Biochemist: One leucine on a strand of this target meets the binder with both its side chain and its backbone. It belongs to the KH-like domain of the GTPase Der from Allorhizobium ampelinum, and the binder is a nanobody, numbered sequentially along its chain.

The target sequence is: KRISTAKLNRWLDSVQTQHPPPAVSGRRLKLKYMTQVKARPPAFMISCTRPDSVPESYIRYLTNGLRADFNMPGVPIRIHLKASE

The starting nanobody is: EVQLLESGGGLVQPGGSLRLSCAASGRTFSIIYMGWFRQAPGKGREFVATIKWRSGGTYYGDSVKGRFTISRDNSKNTAYLQMNSLRAEDTAVYYCAASEFLTLTWYLPSAYKYWGQGTQVTVSS

Folding the sequences together gives this model.
Amino acid sequence: KRISTAKLNRWLDSVQTQHPPPAVSGRRLKLKYMTQVKARPPAFMISCTRPDSVPESYIRYLTNGLRADFNMPGVPIRIHLKASE
Amino acid sequence: EVQLLESGGGLVQPGGSLRLSCAASGRTFSIIYMGWFRQAPGKGREFVATIKWRSGGTYYGDSVKGRFTISRDNSKNTAYLQMNSLRAEDTAVYYCAASEFLTLTWYLPSAYKYWGQGTQVTVSS
């Protein structure tokens, strides 16, 4: 299953509004842009300013949200966070 | 780019110890994980250990937990793998690997973009 970049980024904005990433060392974390880089298994790349500060629990929140919101129950999903330029 | 240079491999008797080093150079500020995989003849690359570069969090494969310790020295851009209580089954080429991505799948070789040339570790009596 392949999801368009436009749908993914609307989804990314929505889930961050509903449950924002926690601040780390007083600094905000913002997930800025998302693409799907592979379909089998579905793999997604997310750019943000401080990827090493994102807690693993937040990655699980995103994974569970993708499964629920795009109807992928039980699908192994890979999420990779990288630094934005 | 990032370049990785391993050292410290060799021949050792069972029960012995070795310490591997992996020095990183180039655009090292982008590294999120630095770790090791190993490959025995005729087998795929097996996850050994990885460390989150900035925070120091460590992860180990089940077969090495309790015997191997991964650490880092950020001032030298170098990761270390202390291998104790070595067994014949630890014989392999050990590859240093580095990743620019935070991921829950840090145990997969596909999570790592940069690789060293490998160093041979041989455990035999």

How do they fit together?

Structural biologist: That leucine is L81. The nanobody's CDR3 lies against its strand and the neighboring helical surface, where CDR1 and CDR2 also reach. Every structure and outcome here is a computer prediction, untested by experiment. Each variant is built on and compared with the template, meaning the best design so far.

Biochemist: What happens with R54S in CDR2 and E100D in CDR3?

Structural biologist: The pair is predicted to be very harmful. R54 forms a salt bridge with target D52, despite lying near target R50, while E100 only grazes target L81 and K82. The variant has no reliable placement. Losing the bridge may matter, but neither mutation is tested alone.

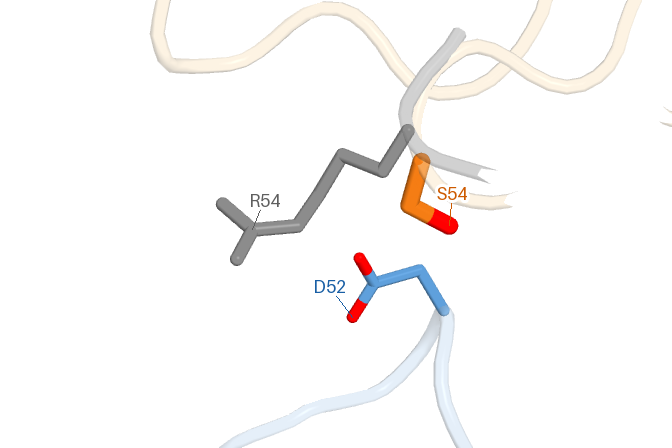
R54S laid onto the template's pose near D52, with the old side chain gray, the new one orange and target residues blue. Throughout, dashed lines are the polar contacts of just the one model drawn; some don't hold up in repeat predictions, and the text doesn't count them.

Biochemist: And T105S with L108Y, both in CDR3?

Structural biologist: Together they are predicted to be harmful. T105 brushes target R78 and H80, and L108 brushes R78. Removing a methyl and adding a ring leaves the docking uncertain, which such light contacts do little to explain.

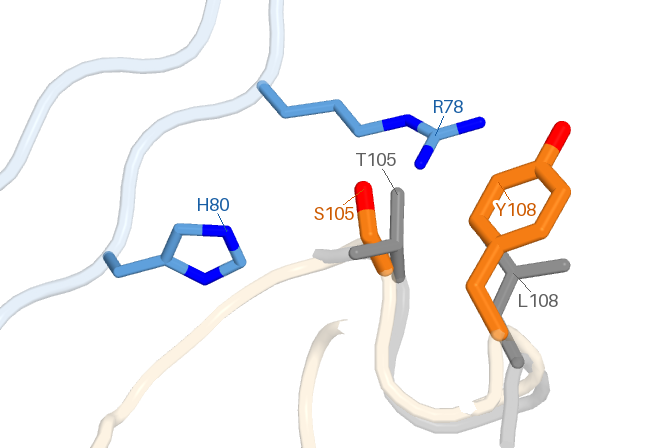
T105S and L108Y beside target R78 and H80.

Biochemist: What about L104Y in the same loop?

Structural biologist: The prediction is strongly harmful. L104 rests against the target's helical E56, I59 and R60, where a leucine can meet both the isoleucine and the carbon stems of the charged residues. Tyrosine yields no dependable complex, perhaps because its rigid ring is too long.

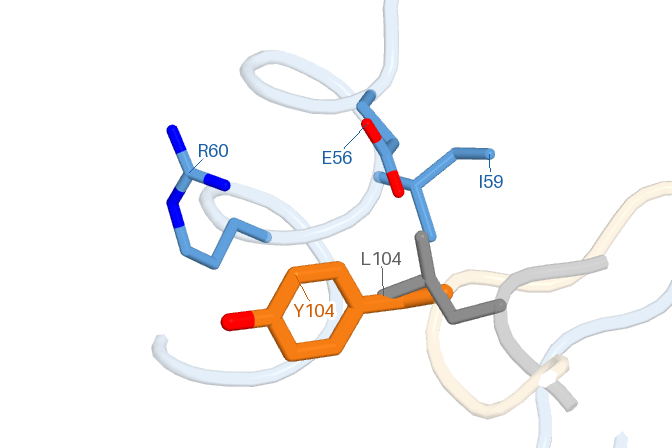
L104Y with target E56, I59 and R60.

Biochemist: How does L104W compare?

Structural biologist: It is predicted to be very harmful too. With tryptophan facing that helix, the arrangement is again unresolved. Both aromatics suggest limited room here.

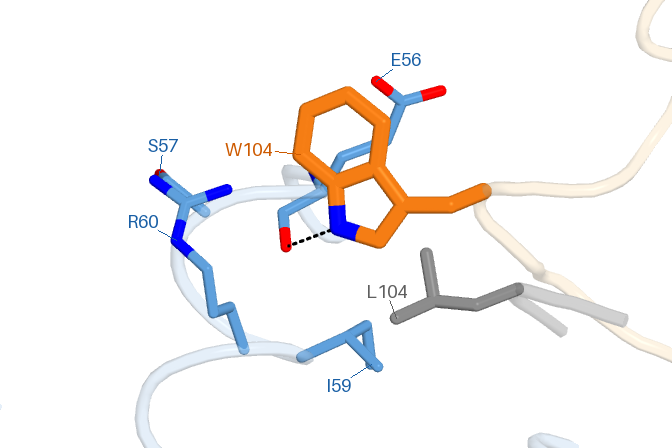
L104W with target E56, S57, I59 and R60.

Biochemist: What do S55R in CDR2 and L108E in CDR3 do?

Structural biologist: This pair is predicted to be helpful and becomes the template. S55 has no consistent contact, whereas R55 skims target V24, D52 and S53. E108 turns leucine's faint touch on target R78 into a salt bridge. Charge pairing is a plausible reason, though the mutations share the credit.

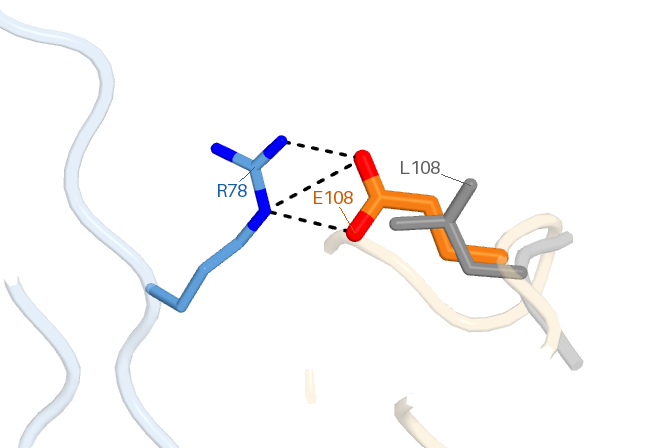
L108E beside target R78.

Biochemist: What follows from L102Y in CDR3?

Structural biologist: It is predicted to be harmful. L102 nestles among target P51, V54, I59 and L81, and its backbone hydrogen-bonds to that of L81. Tyrosine gives no trustworthy pose, probably because this nonpolar hollow accommodates its ring and hydroxyl poorly.

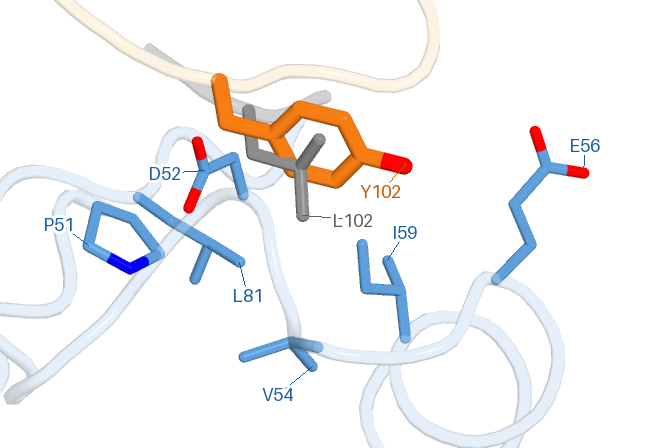
L102Y amid target P51, D52, V54, E56, I59 and L81.

Biochemist: Suppose we reverse a charge with E108K?

Structural biologist: That is predicted to be harmful. The salt bridge to target R78 gives way to two positive charges close together, which supports a preference for an acid here.

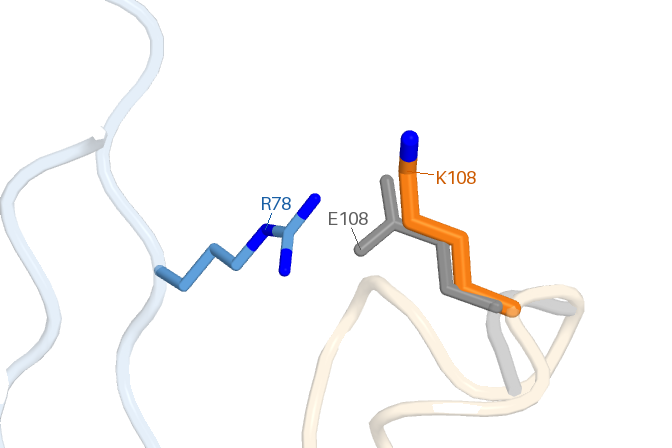
E108K next to target R78.

Biochemist: And R55K?

Structural biologist: This one is predicted to be harmless, with essentially no change. Lysine keeps the charge and the glancing contacts with target D52 and S53, though not V24. Arginine's particular shape seems unimportant, but R55 stays in the template.

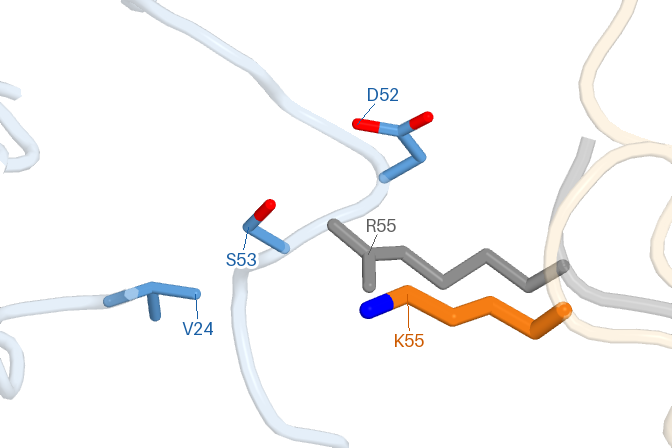
R55K near target V24, D52 and S53.

Biochemist: What does I32H do in CDR1?

Structural biologist: The mutation is predicted to be severely harmful. I32 leans on target P51, a nonpolar ring suited to an aliphatic partner. Histidine is flat and more polar, which may be why the nanobody no longer docks convincingly.

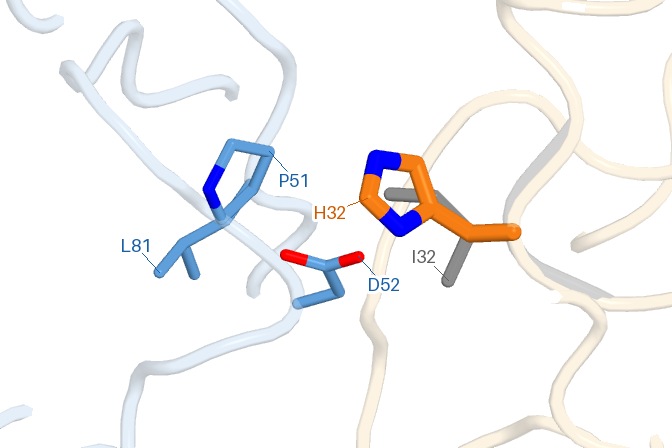
I32H laid onto the template's pose, with target P51, D52 and L81.

Biochemist: Back in CDR3, how does F101R fare?

Structural biologist: It is predicted to be very harmful. F101 covers target M45, H80 and K82 on the strands. Arginine would put a charge against methionine and near a lysine, a possible reason that no credible pose emerges.

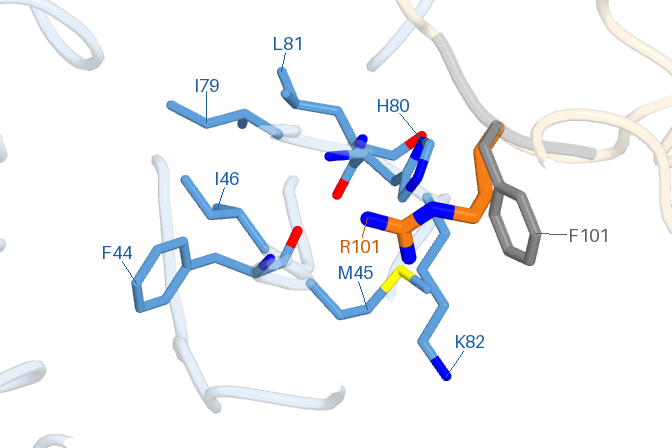
F101R laid onto the template's pose, with target M45, H80, K82 and their neighbors.

Biochemist: What about F101L together with L102I?

Structural biologist: The predicted effect is strongly harmful. Both positions stay hydrophobic, yet their contacts with the M45 patch and the hollow by L81 can no longer be assigned. One mutation removes a ring and the other moves a branch toward the backbone, and this variant cannot separate them.

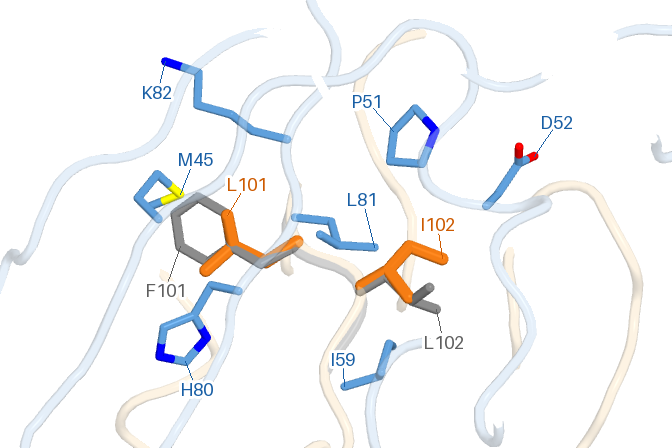
F101L and L102I with target M45, P51, D52, I59, H80, L81 and K82.

Biochemist: And F101K?

Structural biologist: Lysine is predicted to be very harmful here. The phenyl ring's contacts give way to an uncertain complex, as with arginine, so the surface around target M45 and K82 appears to reject positive charge.

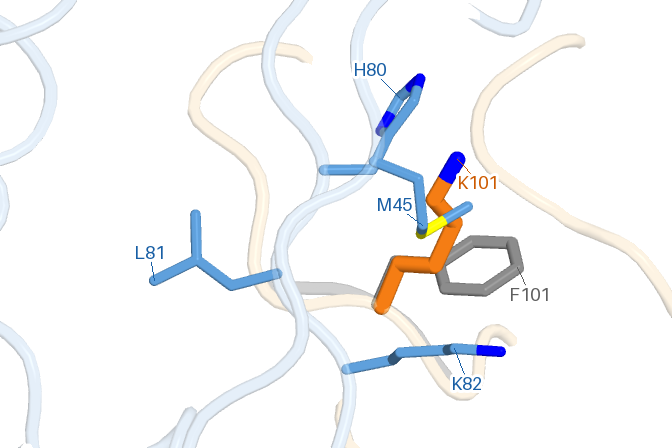
F101K laid onto the template's pose, with target M45, H80, L81 and K82.

Biochemist: What does F101L do alone?

Structural biologist: It is predicted to be helpful, and it joins the template. Leucine keeps the contacts with target M45, H80 and K82, while nanobody I32 gains one with target D52. A smaller hydrophobe may let the loops settle better. This also implicates L102I in the earlier pair, at least alongside L101.

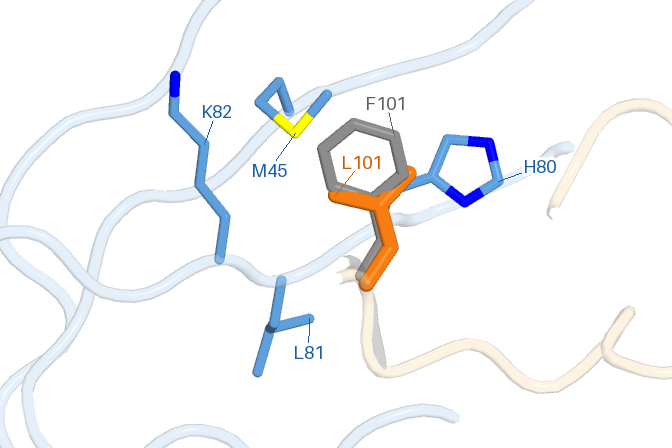
F101L against target M45, H80, L81 and K82.

Biochemist: What is the effect of T105N?

Structural biologist: It is predicted to be harmless, about level with the template, which keeps T105. Threonine by now lies against target R78, and asparagine does likewise. Nanobody T103 loses its hydrogen bonds to target H80 and the I79 backbone, at no evident net cost.

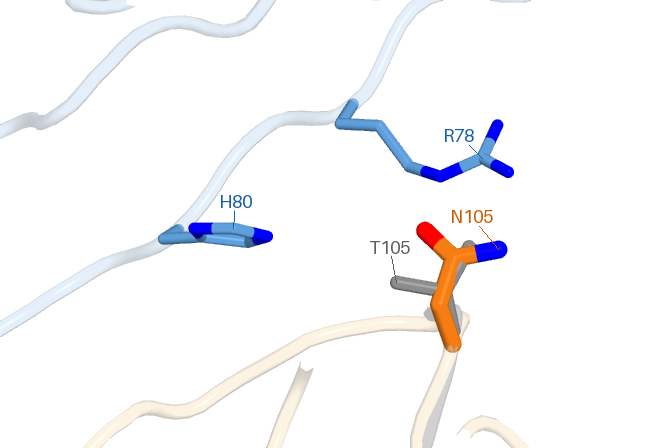
T105N beside target R78 and H80.

Biochemist: How about L102W with T105Y?

Structural biologist: These are predicted to be very harmful together. Large rings replace the leucine in the hollow by target L81 and the threonine against target R78, and the docking becomes doubtful. Crowding at 102 would fit the earlier results, but T105Y may contribute.

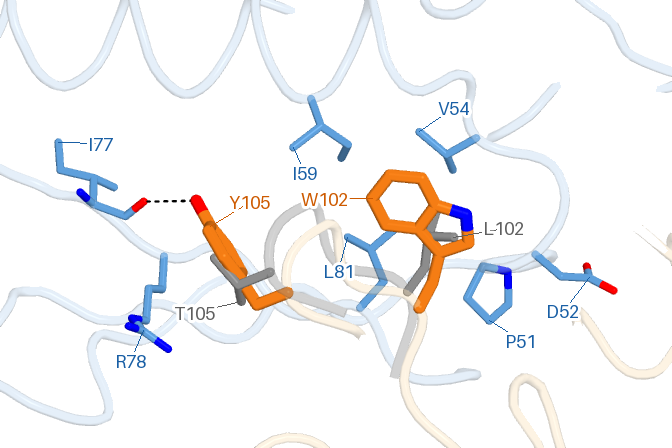
L102W and T105Y with target P51, D52, V54, I59, I77, R78 and L81.

Biochemist: And T103V in CDR3?

Structural biologist: Valine is predicted to be harmful. It has threonine's shape without the hydroxyl, so hydrogen bonds to target H80 and the I79 backbone give way to simple contact with H80. Nanobody W106 gains a hydrogen bond to target E56, while I32 loses touch with D52. The hydroxyl seems useful, but T105N loses the same bonds harmlessly, so they are an incomplete explanation.

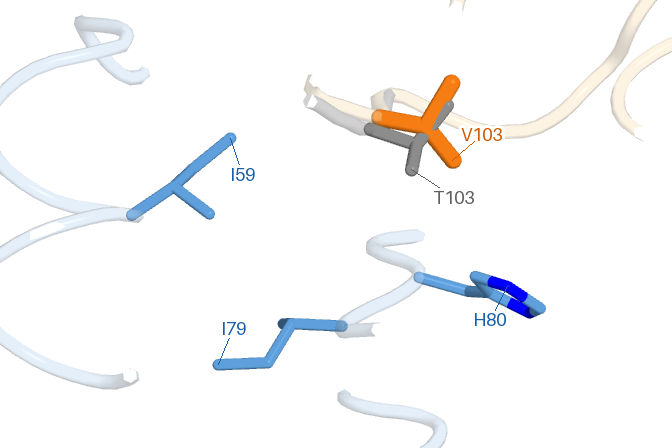
T103V near target I59, I79 and H80.

Biochemist: What happens with I32K?

Structural biologist: It is predicted to be highly harmful. I32 sits against target P51 and D52, and although lysine could in principle pair with the aspartate, no clear pose results. As with histidine, losing a compact nonpolar partner for the proline may be the cause.

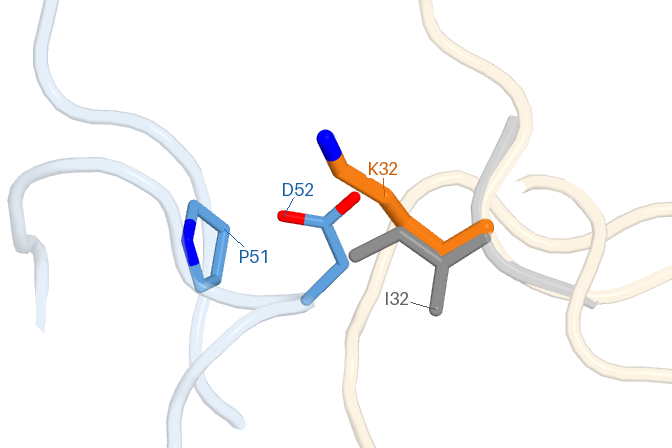
I32K laid onto the template's pose, with target P51 and D52.

Biochemist: And A111V in CDR3?

Structural biologist: That is predicted to be helpful and is carried forward. Alanine has no regular target contact, whereas valine just reaches target H80, and nanobody T103 loses its hydrogen bond to that histidine. These small shifts do not clearly explain the gain.

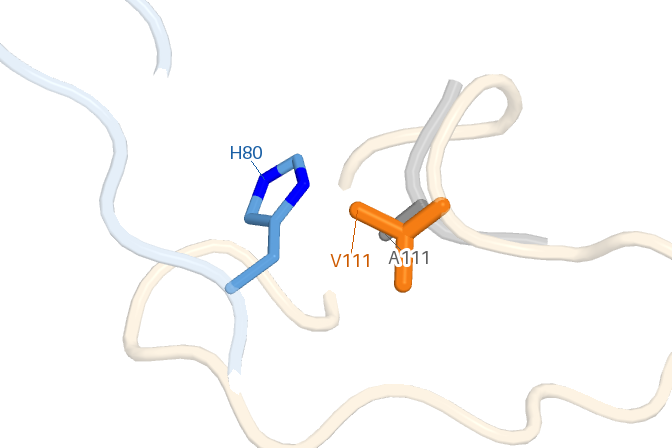
A111V near target H80.

Biochemist: Which design comes out best overall?

Structural biologist: The one carrying S55R, F101L, L108E and A111V. It is predicted to be far better than the start, with a confidently modelled interface.

Its sequence is: EVQLLESGGGLVQPGGSLRLSCAASGRTFSIIYMGWFRQAPGKGREFVATIKWRRGGTYYGDSVKGRFTISRDNSKNTAYLQMNSLRAEDTAVYYCAASELLTLTWYEPSVYKYWGQGTQVTVSS

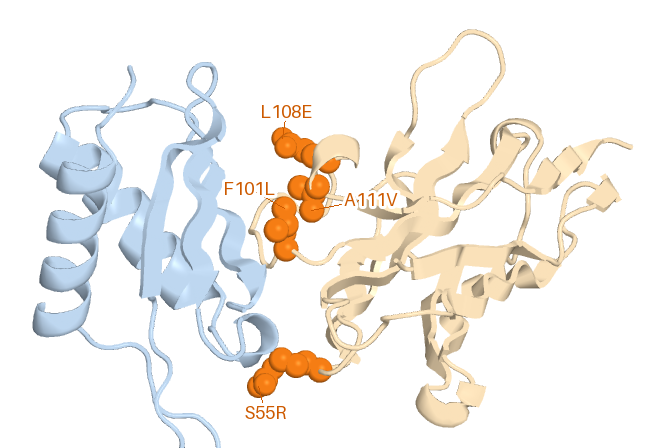
The final complex, with the target pale blue, the nanobody pale orange and side chains that differ from the start as orange spheres.

Biochemist: So what does this target want from a binder?

Structural biologist: The predictions favor an aliphatic core: L101 on target M45 and H80, L102 in the hollow of P51, V54, I59 and L81 with its backbone bonded to L81, L104 against the E56 helix, and I32 on P51.

Around that core they favor complementary polar partners, with nanobody R54 bridging to target D52, E108 bridging to R78, and Y59 hydrogen-bonding to E56, although Y59 is never varied. Threonine is preferred over valine at 103, and valine over alanine at 111. Position 55 accepts arginine or lysine, and 105 accepts threonine or asparagine.

They disfavor aromatic rings at 102 and 104, positive charge at 101 and 108, histidine or lysine at 32, and probably even isoleucine at 102.